The target is a CheC-like protein domain-containing protein from Petrotogaceae: MSIYDEINEQKLDALKELGNIGAGNAATAISTMLNKKIDITVPSAEIIPISELWEEFSDPEEITAGAMIEIGGELHGAILFLLGTQETKQILELLKLPRPEDLTEIDEMTSSAIGEVGNIMCSSYISAISNFTGLNIHSLPPKITVDMLTAIVSESSLMVTEGSDFVILIRTDINIEEYERNVKGFLIYLSDENNIIKLLKAIGMGTNNE

The starting antibody Fv, numbered sequentially along each chain: VH: EVQLQQSGPVLVKPGASVKISCKASGYAFLLHLMHWVRQSNGKSLEWIGRIRPLYDKTSYKHNFKDKASLTVDKSSSTAYMELHSLTSEDSAVYYCARGVLEYWGQGTTLTVSS VL: QAVVTQESALTTSPGETVTLTCRSSTGAITKGRIVNWVQEKPDHLFTGLIAGATNRFPGVPARFSGSLIGDKAALTITGAQTEDEAIYFCALLYNRENVFGGGTKLTVL

The predicted pose of the binder on its target:
């Protein structure tokens, strides 16, 4: 019995819709914070072996700054807000903060800035999901890191799934409009089978677990 | 036990097409990548492409984009590679390999007559 | 276009430690790069050993380890055995494509 027997194509489509609700609310919150237009893509929702997560990204080795925010309560998982190095520098500029010369080592100011943006996105994401589903959801303080994109997503997935072979990944691409150069990033909800079943039950698409 | 069972050897004329099968068992076929790789004359391996069966997502090495077509039959847990416009330079042993190249099929010898 | 280079052949003895290397023409193989190591035994028997430069697959003997040494990925066999006589390939993920090295023929005498 595979995880796909429990979470089929129709249920994956429903998860895309939930992702859009969460990401849409997060985009509105960040648009207000940055006073910039935020565009989001239609979310993807996929069941992925953790060893194969690199395949989901066009540049899996890109050096990336990330805020990983664990969520808990009636729903467990993590929200990731991820930016490339150039996009991180542009976020700092938009927040009217000094741009570091080198992002290979994250400094306290950059960590705080990414963490604050991540907190706002995550709080807005889970608030929208909580309102839509009726589930009581809270977040933990962000963990900030700089590493290759796939390393961040894989490590976070292992934590969320407690070392399972598979993760459920709901991804939205974010574009923060800038005058001549847009700031692009990822907003990712990482989950496991059990928590996705809770989500689906909360919207009337529950599975029959025997 | 994970097994990848490939179709048997094929002898064809230049210009022909061939379809090689790879039947998977012992694991969740739909959830793992399937790669295709060839080995010419016992030389180094060439990666051809991959498919994620659940989503029918394919990716090809640039020089194989017009040479190979990857598909799956989800109900039979079978991956296929169709090779087009064959020449004698396409004579090789072709392999399917799962995921991060951890499990391999036994290989399918393709001979294109000169 | 990326070229991945391996030693063409190495010889070792049972009980010895031997290290095979994998170099990229595109630059140093740094932490987080995806490098897979594959063993080819006689009659086209291919088996994966290492994923992601360091992660040994289940069932692979502990004497096999992957690492990064300088600018290269490395496969080390600590206490080589006669059954380790094989051809070893590395595969580097570059621009979302797997690029194979030419393979190292390891002889265990």
């Amino acid at each position: 019995m595979s995880i796909y027997d429990e979470i089929n194509e129709q249920k994956l489509d429903a998860l895309k819709e939930l992702g859009n609700i969460g990401a849409g609310n997060a985009a509105t919150a960040i648009s207000t914070m940055l006073n910039k237009k935020i565009d989001i893509t239609v979310p993807s929702a996929e069941i992925i072996p953790i060893s194969e997560l690199w395949e989901e990204f066009s540049d899996p080795e890109e050096i990336t700054a990330g805020a990983m925010i664990e969520i808990g309560g009636e729903l467990h998982g993590a929200i990731l807000f991820l930016l490339g190095t150039q996009e991180t520098k542009q976020i700092l500029e938009l927040l009217k903060l000094p741009r570091p010369e080198d992002l290979t080592e994250i400094d306290e100011m950059t960590s705080s800035a990414i963490g604050e943006v991540g907190n706002i996105m995550c709080s807005s994401y889970i608030s929208a999901i909580s309102n839509f589903t009726g589930l009581n959801i809270h977040s933990l303080p962000p963990k900030i890191t700089v590493d290759m994109l796939t390393a961040i997503v894989s490590e976070s997935s292992l934590m969320v799934t407690e070392g399972s072979d598979f993760v459920i990944l709901i991804r939205t691409d974010i574009n923060i409009e800038e005058y001549e150069r847009n700031v692009k990033g990822f907003l990712i909800y990482l989950s496991d089978e059990n928590n996705i079943i809770k989500l689906l039950k909360a919207i009337g698409m529950g599975t029959n677990n025997e | 036990e994970v097994q990848l069972q490939q179709s048997g050897p094929v002898l064809v004329k230049p210009g022909a097409s061939v379809k090689i099968s790879c039947k998977a068992s012992g694991y969740a076929f739909l959830l793992h990548l399937m790669h295709w790789v060839r080995q010419s004359n016992g030389k180094s391996l060439e990666w051809i492409g991959r498919i994620r069966p659940l989503y029918d997502k394919t990716s090809y090495k640039h020089n194989f984009k017009d040479k190979a077509s990857l598909t799956v039959d989800k109900s039979s847990s079978t991956a296929y590679m169709e090779l087009h416009s064959l020449t004698s330079e396409d004579s090789a042993v072709y392999y399917c390999a799962r995921g991060v190249l951890e499990y391999w099929g036994q290989g399918t010898t393709l001979t294109v007559s000169s | 276009q990326a070229v991945v280079t391996q030693e063409s052949a190495l010889t070792t003895s049972p009980g010895e430690t031997v290290t095979l290397t994998c170099r990229s023409s595109t630059g140093a193989i740094t932490k987080g790069r995806i490098v897979n190591w594959v063993q080819e035994k006689p009659d086209h028997l291919f088996t994966g050993l290492i994923a992601g430069a360091t992660n040994r697959f289940p069932g692979v003997p502990a004497r096999f380890s992957g690492s990064l040494i300088g600018d290269k990925a490395a496969l080390t066999i600590t206490g080589a055995q006669t059954e380790d006589e094989a051809i070893y390939f590395c595969a580097l993920l570059y621009n979302r494509e797997n690029v194979f090295g030419g393979g190292t023929k390891l002889t265990v005498l």

All structures and binding effects here come from a computer model, and none has been measured.

The first step changes heavy-chain Gly99, which only grazes target Glu52, to Pro. Binding-wise, the variant is predicted to be badly impaired. Proline rests against Glu52, but neighboring heavy-chain Val100 loses contact with target Ser51, perhaps because the rigid ring reshapes the loop. The starting design remains the parent, the best design so far and the basis for the next substitution.

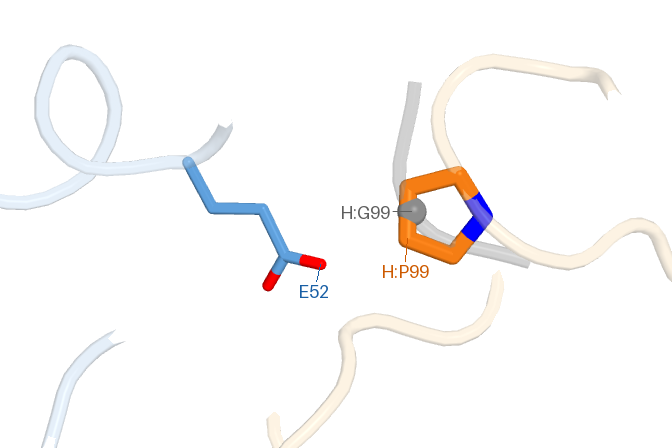
Heavy-chain Gly99 to Pro beside target Glu52, with the old residue gray, the new one orange and the target blue. In every panel, a dashed line is a polar contact in that particular model; the text counts only contacts that most of the models share.

Next comes heavy-chain Arg52 to Glu. The arginine forms salt bridges with target Glu52, Glu55 and Glu56. The predicted outcome is a large loss of binding, and the model cannot place the variant reliably. Putting a negative charge beside this acidic cluster probably turns attraction into repulsion.

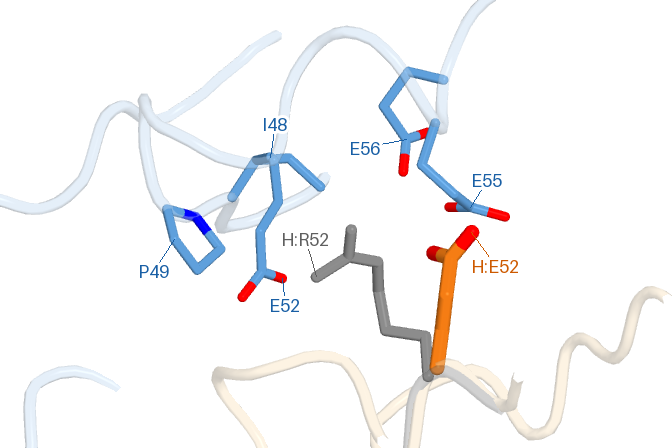
Heavy-chain Arg52 to Glu, overlaid on the parent's pose near target Glu52, Glu55 and Glu56.

Heavy-chain Leu30 to Asn is paired with heavy-chain Tyr55 to Phe. The leucine lies against target Tyr4, while the tyrosine touches target Glu46 and hydrogen-bonds to the backbone of Ile47. With both engineered in, the target is expected to find the antibody a much looser partner. No dependable pose emerges. Losing either the greasy leucine or the tyrosine hydroxyl could be responsible.

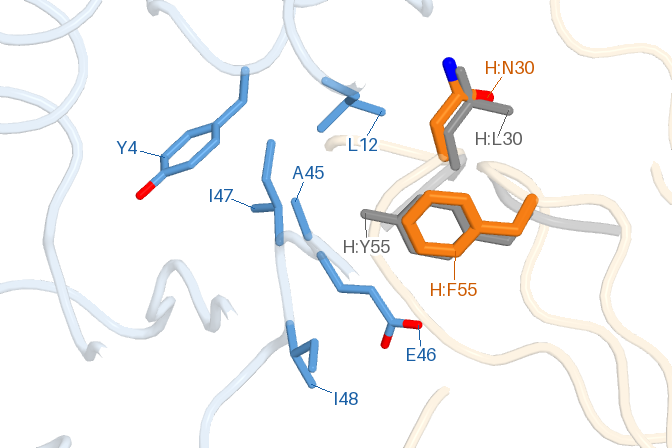
Heavy-chain Leu30 to Asn and Tyr55 to Phe, with target Tyr4, Glu46 and Ile47.

In CDR-L3, light-chain Asn95 goes to Arg and Arg96 to Lys. Asn95 has no lasting contact; Arg96 forms a salt bridge with target Glu55, touches Ser58 and hydrogen-bonds to the backbones of Glu55 and Phe57. Modelling places the pair above the parent, and both are carried forward.

Arg95 makes a backbone hydrogen bond with target Glu61. Lys96 keeps its predecessor's backbone bonds and settles against target Trp54, Glu55 and Pro60. Together these gains seem to outweigh the losses, which include heavy-chain Tyr55's bond to target Ile47 and heavy-chain Lys57's salt bridge with target Glu56.

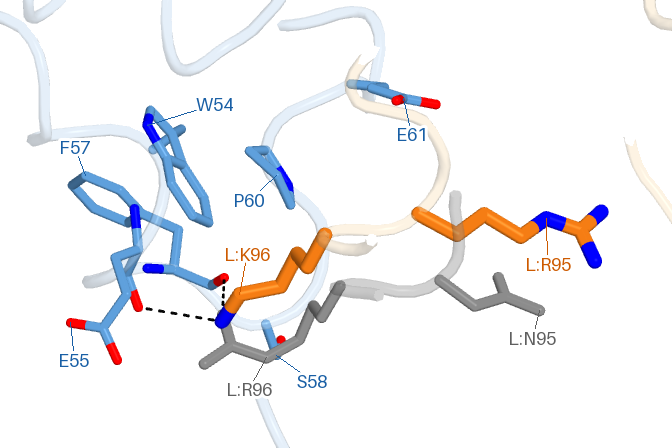
Light-chain Asn95 to Arg and Arg96 to Lys, with target Trp54, Glu55, Phe57, Pro60 and Glu61.

Heavy-chain Tyr55, now just leaning on target Glu46, is changed to His. After this substitution, the antibody is predicted to bind tighter, and it becomes the parent. Histidine keeps the contact and adds a hydrogen bond to Glu46. Its smaller ring likely puts a donor where the carboxylate can reach it.

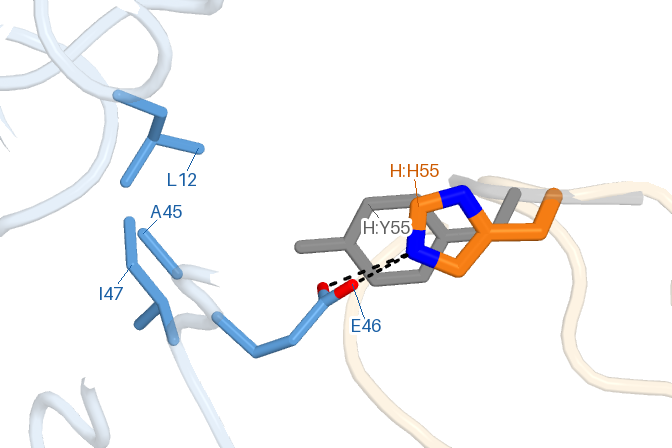
Heavy-chain Tyr55 to His near target Glu46 and Ile47.

The next step combines heavy-chain Val100 to Pro with light-chain Leu93 to Phe. The valine sits against target Ser51, the leucine against target Trp54. The expected effect on affinity is strongly detrimental. The bound arrangement is uncertain, so a stiffened CDR-H3 and crowding at Trp54 are only possible explanations.

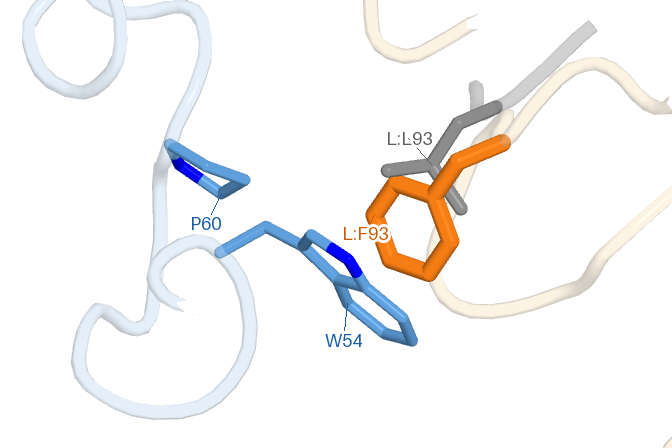
Light-chain Leu93 to Phe, with target Trp54 and Pro60.

Heavy-chain Gly99 to Ser comes with light-chain Leu93 to Tyr, replacing residues that skim target Glu52 and press on target Trp54, respectively. In predicted binding, this variant is severely impaired. Serine hydrogen-bonds to Glu52 and tyrosine still meets Trp54, but light-chain Lys96 loses Trp54 and light-chain Arg95 loses its bond to target Glu61. The larger ring may be displacing its CDR-L3 neighbors.

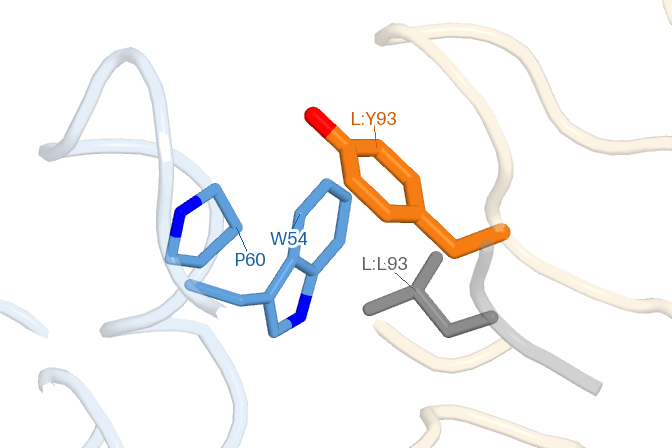
Light-chain Leu93 to Tyr, with target Trp54 and Pro60.

Heavy-chain Arg50, which lies along target Trp54 and Glu55, becomes Trp. The computed result is a steep loss of binding. The new side chain touches Glu55 but no longer Trp54. A flexible, positive residue probably suits this mixed aromatic and acidic surface better than a broad, neutral ring.

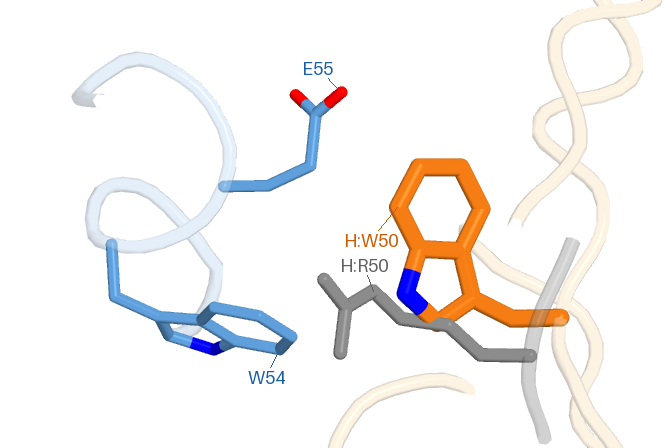
Heavy-chain Arg50 to Trp beside target Trp54 and Glu55.

Heavy-chain His55 to Tyr is then tried with light-chain Arg33 to Lys. The histidine hydrogen-bonds to target Glu46, and the arginine rests on target Glu61 in a salt bridge. The target is predicted to find this version a looser partner. Lysine keeps the bridge and touches target Met148, but the Glu46 hydrogen bond disappears, as does light-chain Arg95's bond to Glu61. That fits the earlier preference for histidine, though the lysine may contribute.

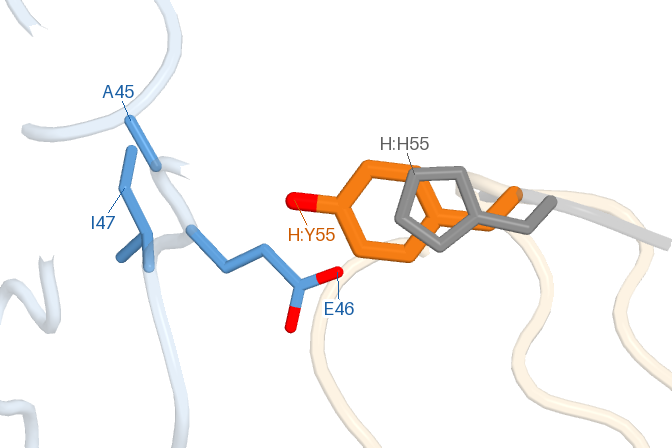
Heavy-chain His55 to Tyr, with target Ala45, Glu46 and Ile47.

Another step joins heavy-chain Arg52 to Ser and light-chain Gly32 to Tyr. In this parent the arginine pairs with target Glu52 and Glu55, while the glycine brushes target Met148, Thr150 and Ala151. The calculation puts the variant far below the parent, with no trustworthy pose. Serine cannot replace the salt bridges, and tyrosine may not fit where glycine does.

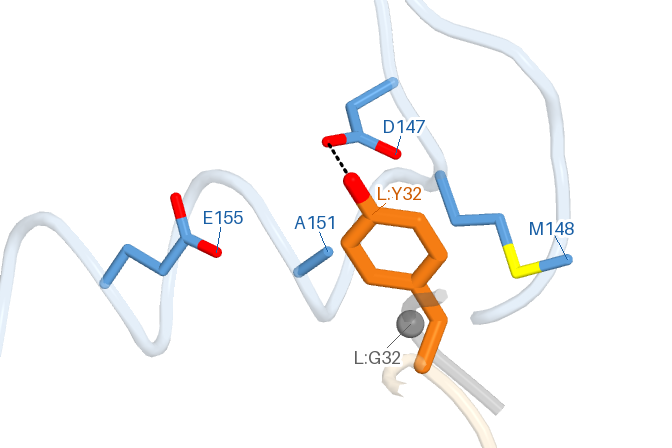
Light-chain Gly32 to Tyr near target Met148 and Ala151.

The same salt-bridging arginine and glancing glycine are changed again: heavy-chain Arg52 to His and light-chain Gly32 to Thr. Afterward, the antibody is expected to bind far more loosely, and its placement is again unclear. Histidine is shorter than arginine and mostly neutral. Every Arg52 replacement gives up a long, positive side chain, a plausible common cause, although Thr32 could also matter here.

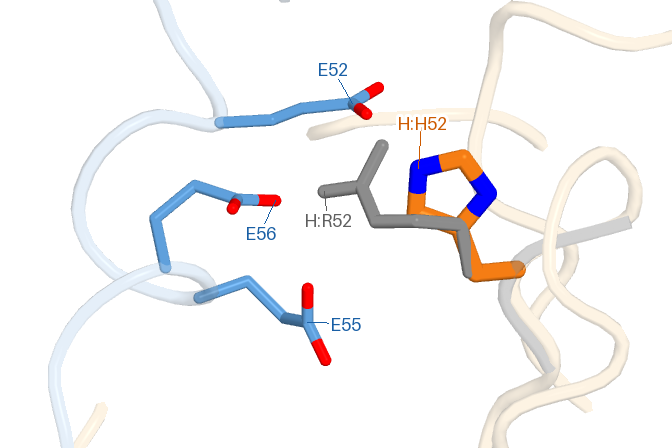
Heavy-chain Arg52 to His, overlaid on the parent's pose near target Glu52, Glu55 and Glu56.

Heavy-chain Ala28 to Asp arrives with heavy-chain Leu54 to Ile. The alanine has no regular partner, and the leucine now only just reaches target Glu9. The predicted effect on affinity is beneficial, and both substitutions join the parent.

Asp28 hydrogen-bonds to target Ser2 and the backbone of Ile3, while Ile54 tucks against target Tyr4. Elsewhere, heavy-chain Leu31 trades target Tyr4 for Pro49, heavy-chain His32 leaves target Phe166, and heavy-chain Arg50 regains its salt bridge with target Glu55. A better hold on the target's N-terminus is the likely reason, though neither substitution can be credited alone.

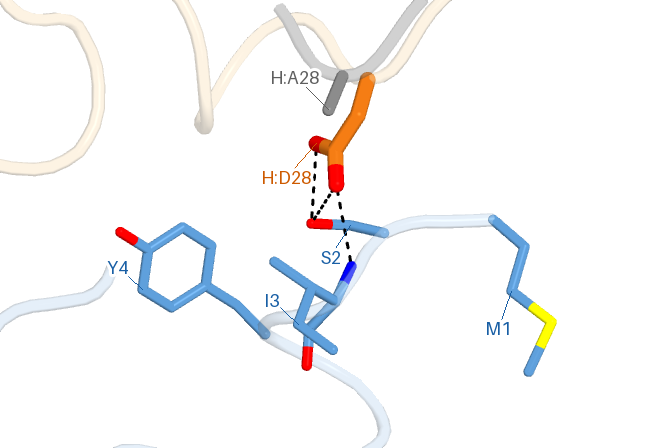
Heavy-chain Ala28 to Asp, with target Met1, Ser2, Ile3 and Tyr4.

Heavy-chain Ile54, against target Tyr4, now goes to Val, and light-chain Leu93, against target Trp54, goes to Ile. Binding-wise, the modelled variant is essentially unchanged, so the parent stays. Both contacts survive, although heavy-chain His32 loses its hydrogen bond to target Glu52. These sites appear to accept similar aliphatic shapes.

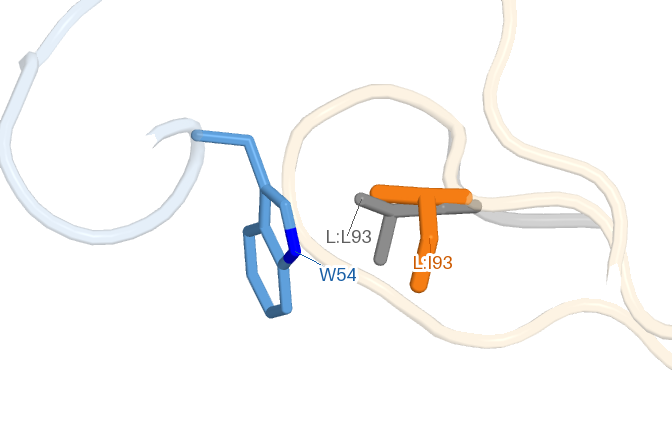
Light-chain Leu93 to Ile beside target Trp54.

Heavy-chain Leu31 to Tyr replaces a side chain nestled among target Ile47, Pro49 and Phe166. The outcome is a predicted loss of binding. Tyrosine retains only Phe166, heavy-chain Leu30 and Ile54 come off target Tyr4, and heavy-chain Asp28 loses its bond to target Ile3. The ring may be too large to sit here without shifting its neighbors.

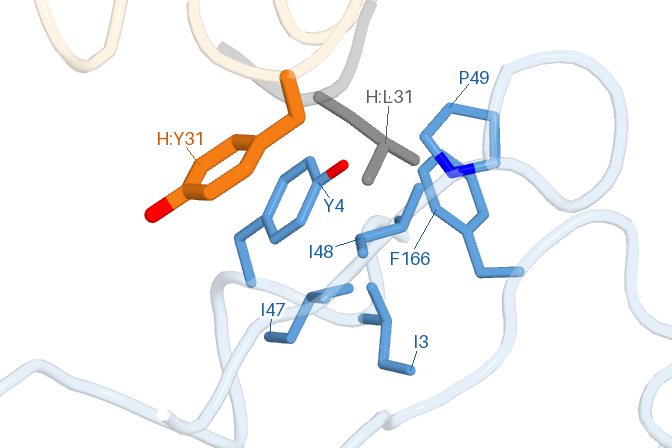
Heavy-chain Leu31 to Tyr among target Tyr4, Ile47, Pro49 and Phe166.

Next door, heavy-chain Leu30, which rests on target Tyr4, becomes Tyr. The target is expected to find this much the same partner, and the parent is retained. The new ring keeps the Tyr4 contact, and heavy-chain His35 picks up target Trp54. Position 30 seems to have more room than position 31, without rewarding extra bulk.

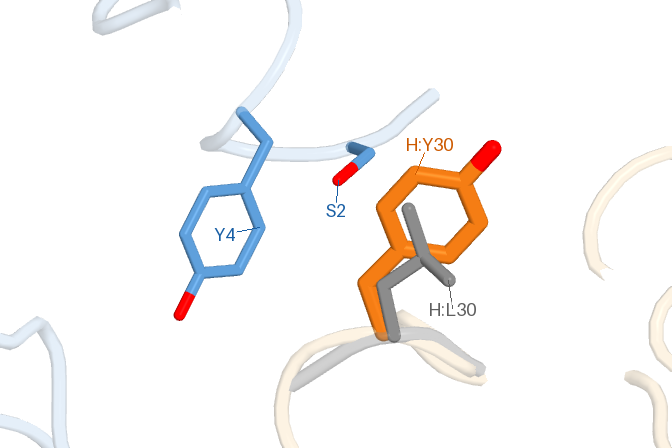
Heavy-chain Leu30 to Tyr near target Ser2 and Tyr4.

Heavy-chain Gly99, at the fringe of target Glu52, is changed to Ser on its own. Modelling places it about level with the parent, and it is not kept. Serine gains a hydrogen bond to Glu52, but heavy-chain His32 loses its own and heavy-chain Val100 leaves target Ser51, so the effects may cancel. This points to light-chain Tyr93 as the likelier problem in the earlier pairing, though the parent has changed since.

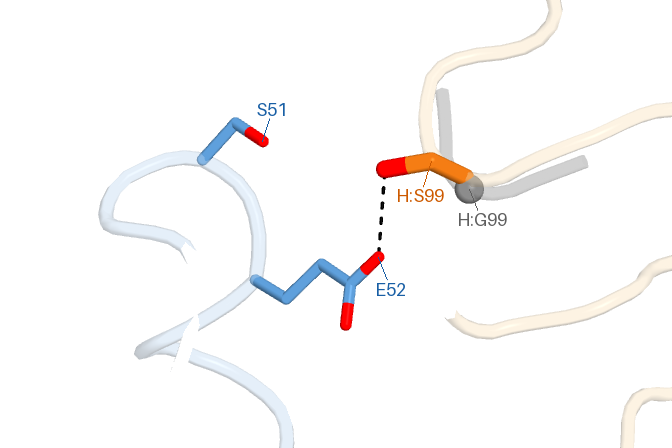
Heavy-chain Gly99 to Ser, with target Ser51 and Glu52.

Heavy-chain Leu31 to Met is combined with heavy-chain Leu33 to Lys. Leu31 contacts target Ile47, Pro49 and Phe166; Leu33 lies across target Glu52, Trp54 and Glu55, with a backbone hydrogen bond to Glu52. After these substitutions, the antibody is predicted to bind much more loosely.

Methionine swaps target Ile47 for Ile3. Lysine forms salt bridges with Glu52 and Glu55 but gives up Trp54, and heavy-chain Arg52 loses its bridge to Glu55. The added charge may simply compete for glutamates already engaged while sacrificing hydrophobic contact, though methionine's share is unknown.

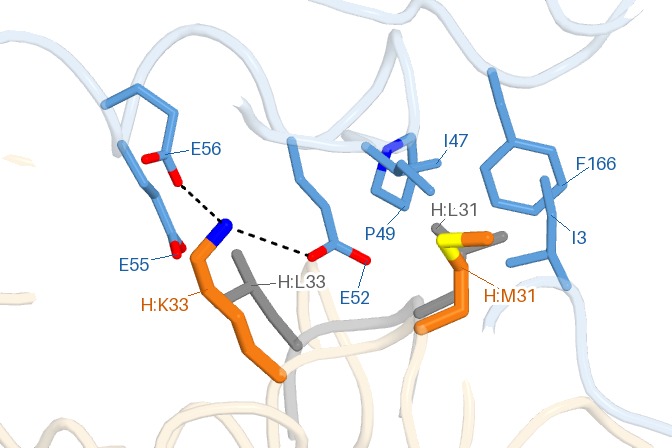
Heavy-chain Leu31 to Met and Leu33 to Lys, with target Ile3, Pro49, Glu52, Glu55 and Phe166.

The best design overall carries heavy-chain Ala28 to Asp, Leu54 to Ile and Tyr55 to His, plus light-chain Asn95 to Arg and Arg96 to Lys. Its interface is modelled with confidence, and it is predicted to bind far better than the starting antibody.

Its sequence is: VH: EVQLQQSGPVLVKPGASVKISCKASGYDFLLHLMHWVRQSNGKSLEWIGRIRPIHDKTSYKHNFKDKASLTVDKSSSTAYMELHSLTSEDSAVYYCARGVLEYWGQGTTLTVSS VL: QAVVTQESALTTSPGETVTLTCRSSTGAITKGRIVNWVQEKPDHLFTGLIAGATNRFPGVPARFSGSLIGDKAALTITGAQTEDEAIYFCALLYRKENVFGGGTKLTVL

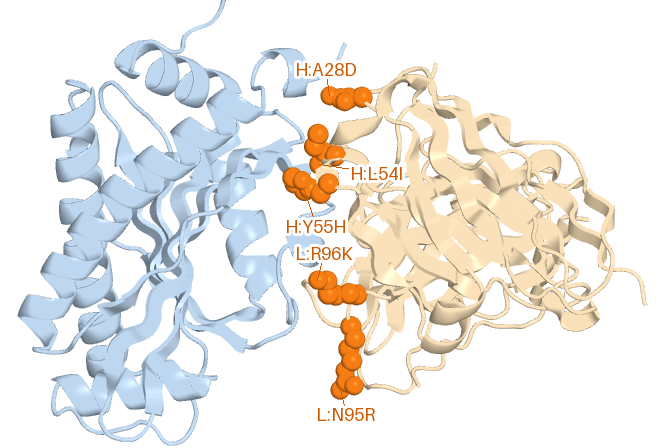
The final complex, with the target pale blue, the antibody pale orange and side chains that differ from the start as orange spheres.

The predictions favor a binder that meets this target's glutamates with well-placed positive charge while covering Trp54. That means arginines at heavy-chain 50 and 52, facing target Glu55 and its neighbors, alongside leucine at heavy-chain 33 and leucine or isoleucine at light-chain 93. Light-chain Arg33, Arg95 and Lys96 extend the interface toward target Pro60 and Glu61.

Elsewhere, they favor leucine at heavy-chain 31 for the target's Ile47, Pro49 and Phe166 patch, and hydrophobic side chains at heavy-chain 30 and 54 for target Tyr4. Compact hydrogen-bonding partners complete the set: heavy-chain His55 for target Glu46, and heavy-chain Asp28 for target Ser2 and Ile3.

They argue against replacing heavy-chain Arg52, and against proline at heavy-chain 99, tryptophan at 50 or tyrosine at 31. Aromatic rings at light-chain 93, larger residues at light-chain 32 and lysine at heavy-chain 33 also look risky, though that evidence comes only from paired substitutions.